Designing a minibinder against RuvC

This site on RuvC, the bacterial endonuclease that resolves Holliday junctions, poses a problem of mixed chemistry. Its strands and an adjoining helix present hydrophobic side chains among acidic, basic and hydroxyl groups, so a binder must cover the nonpolar surface while compensating the polar groups it takes away from water. Our 67-residue minibinder meets it mainly with its first helix and a loop.

Target sequence: MSSARWLRKSFSRSREKNNDPRPEMIILGIDPGLTTTGFGGIRCVHTTPSLITCGSIKTSPREHISRRLFQIHTDINTVINSLRPDLIAVEKAFSLVRYPRAGILLGGVLGIIYLSVFNQNVPMIELTPKEIKNALAGYGGAGKLQIKSAIKRALGVTNIHSSHASDALAVALTAFYRERGRRNR

Starting binder: SLSEEDRRRALEVNVRFAFARTRRAMALDGMSREDAVKHVLENVDFDDTEEQKEALEERLDELERRE

Modelled complex:
């Protein structure tokens, strides 16, 4: 509810003043994780997405949590500043009841990502794993290989070596398809 | 497929990312520049790694000249 409010406000102002002959939208997808956070940036013109950047932010379990969070925060801000996205999509995390400490730590990662996005004044949406699978493969039970194949076809790329970068691109592509579907209604 | 503008933007984004991580490795982890660059580039998932390294080294050279 609340994330849709500030998203709509920011996006509306940008669209009203658009003098670009070929409107584009730059989307950053984020796959949160304490040990590895994935990111993927795409450029979308009409119906065609293309890859700008993808990668991962790795932290060591041997480092103190504050240093790990600092690394993620710093690198996320750098990616946002370099890419200058119009929209950021984040995979929605679900608590792992069996592993509550892991859930708490992931909550910390999400918190610094949300703060970074807010401070950069970029609209944000959250996407569930099921929404991502449905958008890319047509059903919620799709496997990792099917999703990776869909990403490669959509972006026209041959290799994405990191599974976390691939997952982040899946998030970005799902956000694009969701926005395109809303426009066609 | 990537246009020339998209390739240039991708390089800029990836080099800025690598530069920030290299500086942190040097300043906070005490790594030599050579070790920091190697460490950072081994942990990226990009094509055009050699072009990225050349651009990264150039930015590091510029920083060292100002200091």
């Amino acid at each position: 509810m609340s994330s849709a409010r500030w998203l709509r406000k920011s996006f509306s102002r940008s669209r009203e003043k658009n003098n670009d002959p070929r409107p584009e939208m730059i989307i950053l997808g984020i796959d949160p994780g304490l040990t590895t956070t994935g990111f993927g940036g795409i450029r979308c013109v009409h119906t065609t997405p293309s890859l700008i950047t993808c990668g991962s932010i790795k932290t060591s379990p041997r480092e103190h949590i504050s240093r790990r969070l600092f690394q993620i925060h710093t690198d996320i801000n750098t990616v946002i500043n370099s890419l200058r996205p119009d929209l950021i999509a984040v995979e929605k995390a679900f608590s792992l009841v069996r592993y509550p400490r892991a859930g708490i730590l992931l909550g910390g990662v999400l918190g610094i990502i949300y703060l970074s996005v807010f401070n950069q004044n970029v609209p944000m949406i959250e996407l569930t794993p099921k929404e991502i699978k449905n958008a890319l493969a047509g059903y919620g039970g799709a496997g990792k290989l099917q999703i990776k194949s869909a990403i490669k076809r959509a972006l026209g790329v041959t290799n994405i070596h990191s599974s976390h970068a691939s997952d982040a691109l899946a998030v970005a592509l799902t956000a694009f398809y969701r926005e395109r579907g809303r426009r066609n209604r | 497929s990537l246009s020339e503008e998209d390739r240039r933007r991708a390089l800029e984004v990836n080099v800025r990312f690598a530069f920030a991580r290299t500086r942190r490795a040097m300043a906070l982890d005490g790594m030599s520049r050579e070790d920091a660059v190697k460490h950072v580039l081994e942990n990226v998932d990009f094509d055009d790694t050699e072009e990225q390294k050349e651009a990264l080294e150039e930015r590091l050279d510029e920083l060292e000249r100002r200091e």

All structures and outcomes here are computed, so they describe predicted interface quality without support from experiment. Edits always refer to the binder, and each mutant is built on and compared with the baseline, the best design so far.

1. R9K/F46V changes a helix residue and a loop residue. Binder R9 forms a salt bridge with target E24 but lies near the like charge of target R43, while binder F46 grazes target T53 and C54. The mutant ranks higher and becomes the baseline. K9 only brushes target E24 and I26, V46 settles against target T53, and binder E5 pairs with target R43. Less repulsion or a better loop fit could account for the gain.

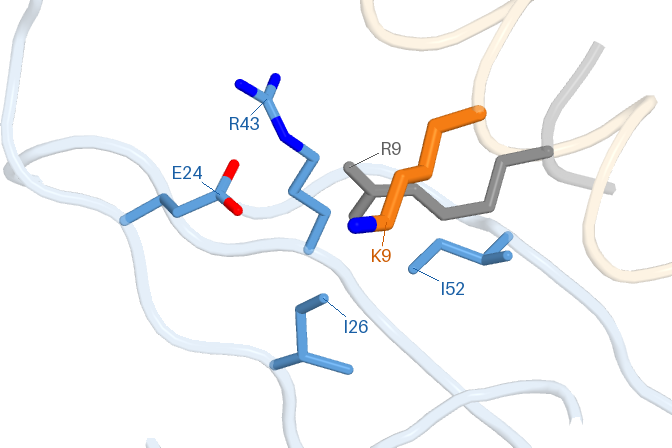
R9K near target E24, I26, R43 and I52, with the old side chain gray, the new one orange and target residues blue. Only one of the repeated predictions is pictured each time, with dashes for its possible hydrogen bonds; some don't hold up in repeat predictions, and the text doesn't count them.

2. D6L/R16G replaces an aspartate that pairs with target R43 and hydrogen-bonds to S50, and an arginine that contacts target S82 near R84. Predicted binding is essentially unchanged, and the baseline stays. The binder shifts, with L6 lying against target R43 and S50 and G16 hardly reaching the surface. Neither original side chain seems essential, although opposing effects could cancel.

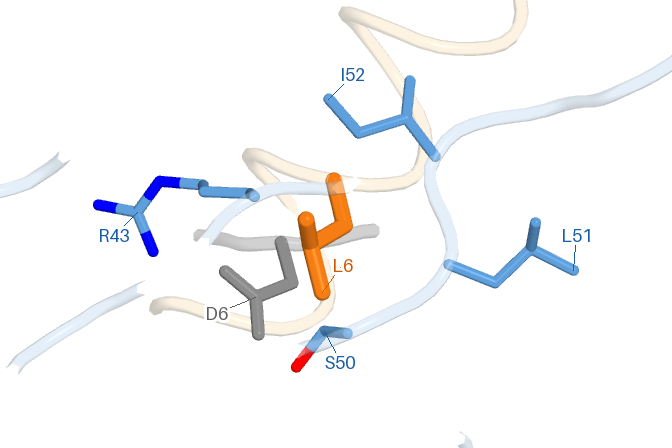
D6L beside target R43, S50, L51 and I52.

3. D6N/F17V alters the same aspartate, along with a phenylalanine resting on target F39, T78 and V79. The modelled interaction gets much stronger, and both edits are kept. In a shifted pose, N6 hydrogen-bonds to target R43, S50 and the L51 backbone, while V17 touches target T78. Binder K9 now reaches target I52 and the S82 backbone, but it also did so in mutant 2, without net benefit. The amide's hydrogen bonds, reduced bulk at position 17, or both are therefore likelier explanations.

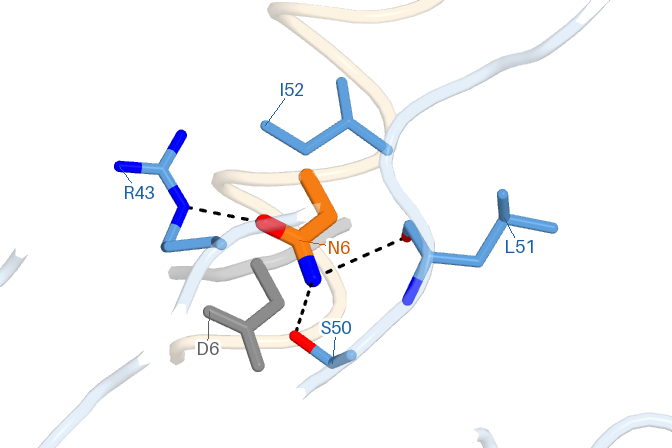
D6N beside target R43, S50, L51 and I52.

4. R21Q/R24F removes the arginines that form salt bridges with target D75. Binder R21 also hydrogen-bonds to the target S56 backbone, while binder R24 bonds to target T74 and lies along F70 and Q71. This mutant scores far below the baseline and is dropped. Q21 hydrogen-bonds to target D75, and F24 covers target R67, F70 and Q71. Neutral contacts apparently cannot replace positive charge around that carboxylate.

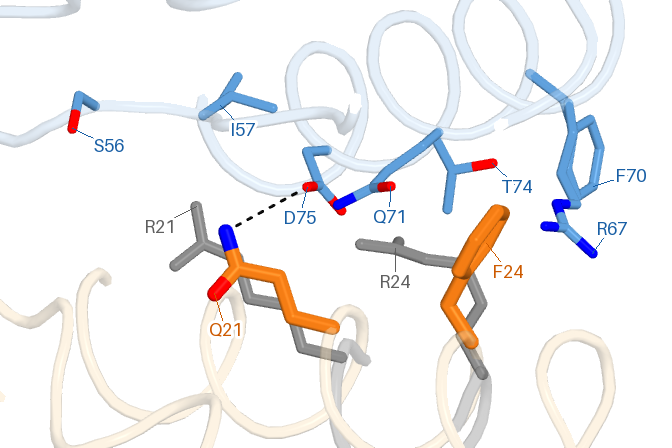
R21Q/R24F with target S56, R67, F70, Q71, T74 and D75.

5. R24E/D29E reverses a charge facing target D75 and lengthens the acid paired with target R67. Predicted binding is greatly reduced, so neither edit is kept. The new glutamate at position 24 pairs with target R67, while E29 ends up near acidic target E63, and binder L28 loses target F70. The likeliest cost is the loss of the arginine's bonds to target T74 and D75.

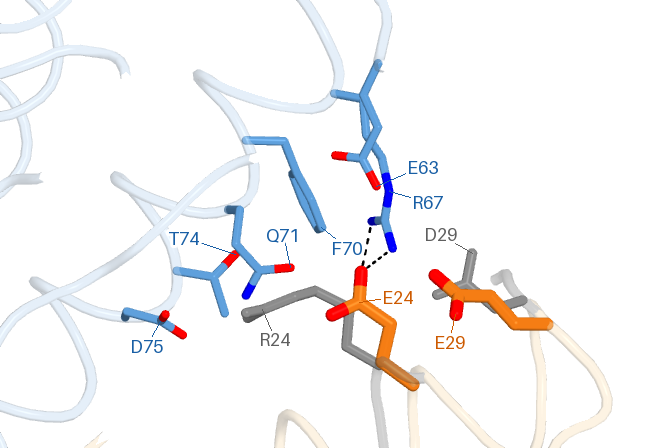
R24E/D29E among target E63, R67, F70, T74 and D75.

6. E12R/R21Y replaces a glutamate salt-bridged to target R84 and the arginine linking target S56 and D75. The mutant ranks far lower and is discarded. The model cannot place the binder reliably, so there are no new contacts to interpret. Repulsion from target R84 and loss of a partner for D75 are both plausible causes.

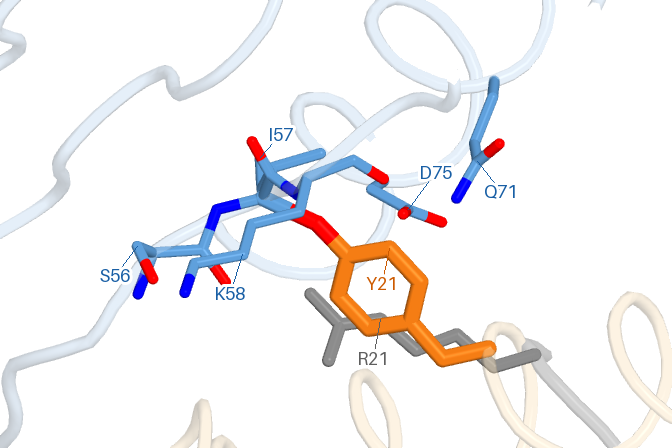
R21Y with target S56, I57, K58, Q71 and D75.

7. E5R/R16A/D48M changes a glutamate now close to the like charge of target E24, an arginine against target N81 and S82, and a loop aspartate with no persistent contact. Predicted binding is improved, and all three edits enter the baseline. R5 forms a salt bridge with target E24 and a hydrogen bond involving backbone with target R43, despite that residue's positive charge. A16 skims target T78 and S82, and M48 still has no steady partner. Turning repulsion into attraction at position 5 is a reasonable explanation, though that edit is not tested alone.

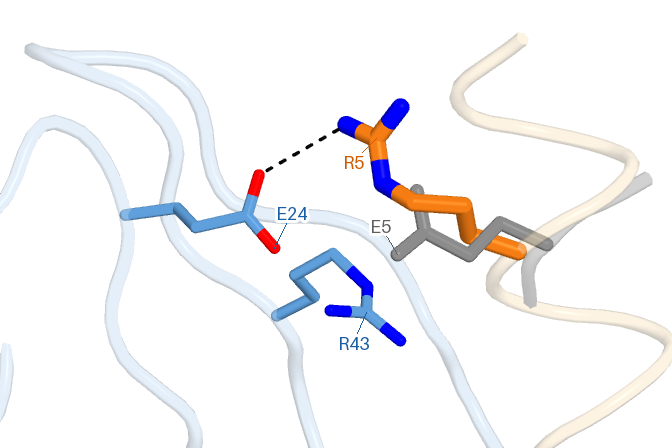
E5R next to target E24 and R43.

8. R5K/A10E/R24E exchanges the arginine just introduced, an alanine against target I52, and the arginine bonded to target T74 and D75. The modelled interaction gets much weaker, and the baseline stands. K5 preserves the salt bridge to target E24, and E10 contacts target T53, but the glutamate at position 24 faces target D75. That repulsion probably contributes, given that mutant 5 shares the edit. Putting a carboxylate in a hydrophobic spot at position 10 may add to the cost.

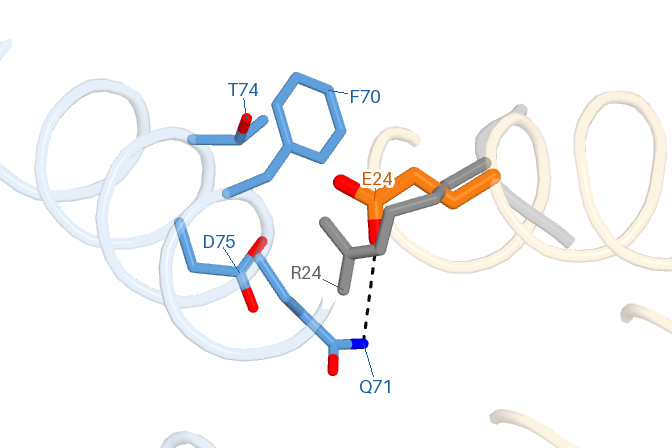
R24E with target F70, Q71, T74 and D75.

9. V17Q/R21S/D29W alters a valine lightly touching target T78 and V79, plus residues salt-bridged to target D75 and R67. By the score it is far inferior, and it is set aside. Q17 fits against target T78 and V79, but S21 has no lasting contact and W29 merely grazes target E63. Binder R24 and L28 also leave target F70, suggesting that this end of the helix loosens without the lost salt bridges.

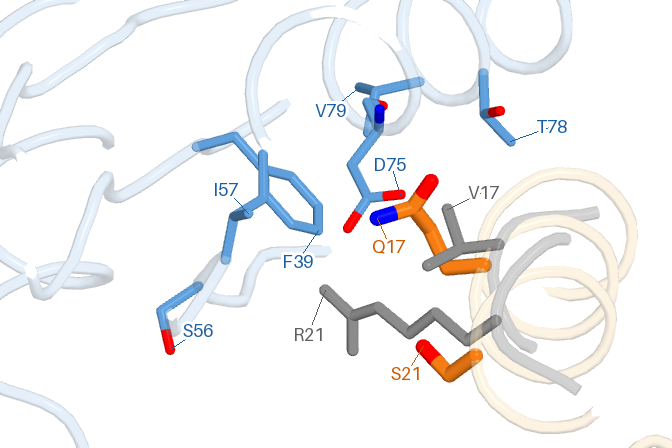
V17Q/R21S with target F39, S56, D75, T78 and V79.

10. L2A/A20F trims a leucine lying on target R43 and enlarges an alanine at the edge of target T78. The mutant ranks about level with the baseline, which is retained. A2 makes only glancing contact with target R43 and V45, and F20 gains no real hold on target T78. Both positions appear peripheral.

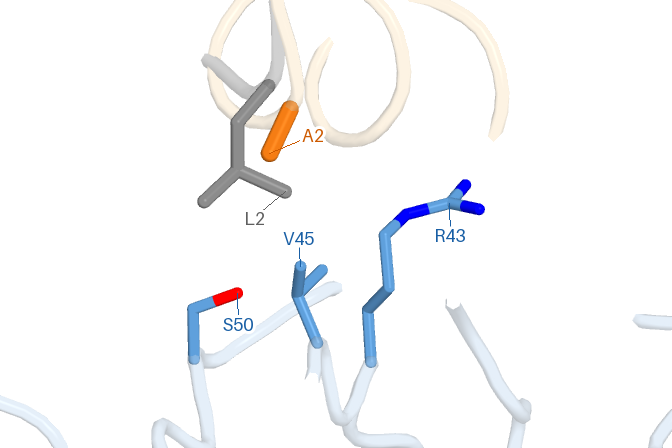
L2A near target R43, V45 and S50.

11. N6W/L28W puts tryptophans in place of the asparagine bonded to target R43 and S50 and the leucine against target R67 and F70. It scores below the baseline and is not kept. W6 lies on target E24, I26 and R43 without the amide's hydrogen bonds. W28 covers target R67, F70 and Q71, while binder R24 loses its contact with target F70. The added bulk seems not to repay the interactions it displaces.

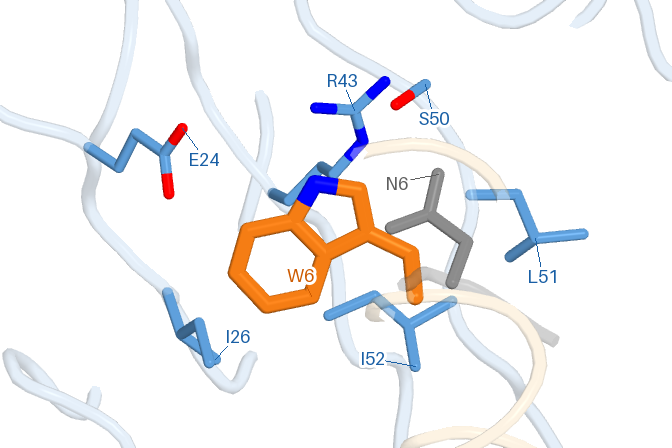
N6W among target E24, I26, R43 and S50.

12. R5L/V17M/D29T replaces the charged partners of target E24 and R67, together with the valine near target T78 and V79. Predicted binding is reduced, leaving the baseline in place. M17 reaches target F39, D75, T78 and V79, but L5 scarcely meets target R43, T29 has no stable partner, and binder L28 loses target R67 and F70. The lost salt bridges may outweigh any benefit from the methionine.

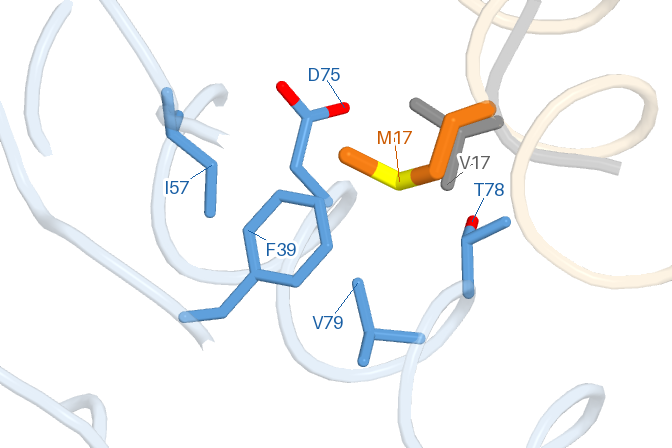
V17M with target F39, I57, D75, T78 and V79.

13. V17Y/D29P/D45H changes the same valine, the partner of target R67, and a loop aspartate that hydrogen-bonds to target S56 and touches G55 and S162. The mutant ranks lower and is dropped. Y17 reaches target F39, I57 and D75 and bonds to the S56 backbone, a bond that binder R21 loses. H45 hydrogen-bonds to target K58, and P29 makes no steady contact. Tyrosine may crowd binder R21, and proline may disturb the helix as well as removing a salt bridge, but these effects cannot be separated.

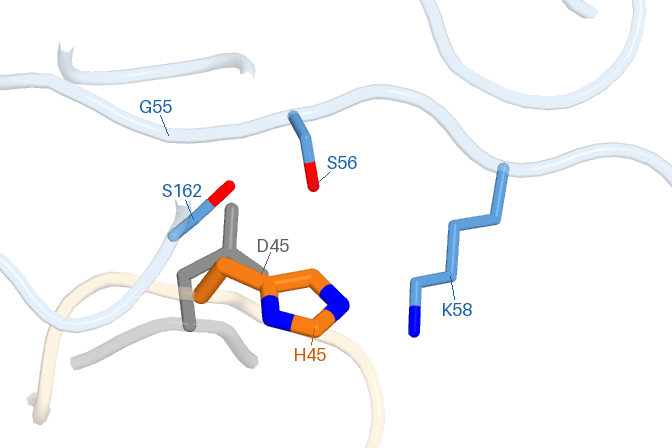
D45H beside target G55, S56, K58 and S162.

14. L2P/V13A edits the leucine on target R43 and a valine nestled among target T53, S82 and L83. The modelled interaction becomes far weaker, and the baseline holds. Both new residues make only faint contact, and binder K9 loses its bond to the target S82 backbone. Because position 2 accepts alanine in mutant 10, lost packing at position 13 is the likelier cause, though proline could carry its own penalty.

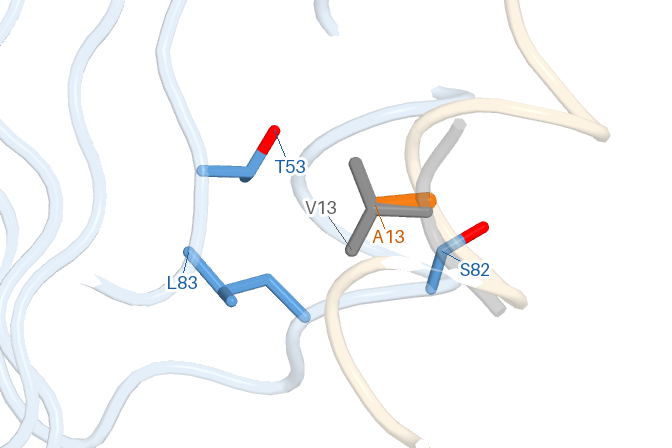
V13A with target T53, S82 and L83.

15. L2K/A20V/D29E changes the leucine against target R43, the alanine near target T78 and the aspartate paired with target R67. Predicted binding is about the same, so the edits are not adopted. K2 rests on target V45 and S50, V20 meets target T78, and E29 keeps the salt bridge despite approaching target E63. This tolerance of D29E suggests that R24E is the main liability in mutant 5.

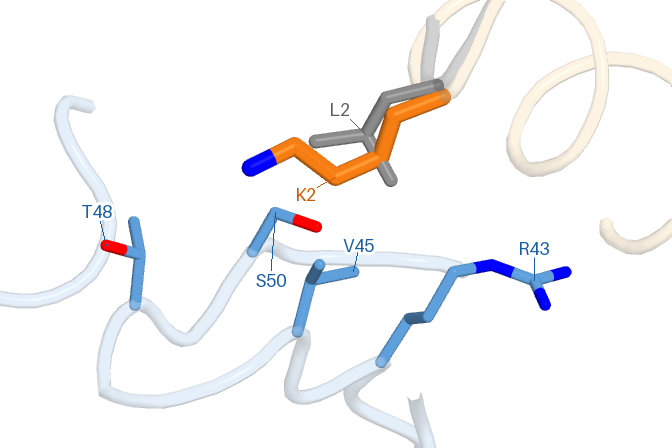
L2K near target R43, V45, T48 and S50.

The best design overall is mutant 7, which carries E5R/D6N/R9K/R16A/F17V/F46V/D48M. It ranks far above the start, and its interface is predicted with confidence.

Final binder: SLSERNRRKALEVNVAVAFARTRRAMALDGMSREDAVKHVLENVDVDMTEEQKEALEERLDELERRE

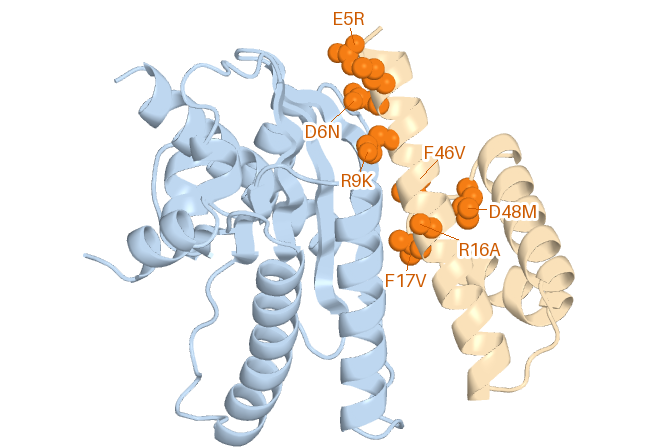
The final complex, with the target pale blue, the binder pale orange and side chains that differ from the start shown as orange spheres.

The predictions favor a helix with arginines at positions 21 and 24 facing target D75, since every mutant that replaces either ranks far lower. Nearby, they favor leucine at 28 against target F70 and an acid at 29 for target R67, with aspartate or glutamate both acceptable. Toward the middle, alanine at 10 and valine at 13 supply compact packing around target I52, T53, S82 and L83. At the amino end, the preferred combination is arginine at 5 for target E24, asparagine at 6 for target R43 and S50, and lysine at 9 for the backbone of target S82 and L83. In the loop, binder D45 hydrogen-bonds to target S56.

Positions 2, 16 and 20 look fairly permissive, and valine suffices at 17. Because the edits come in groups, these assignments remain inferences. On that basis, the predictions argue against placing acids beside target D75, shrinking position 13, introducing proline at 2 or 29, and trading well-matched polar contacts for hydrophobic bulk.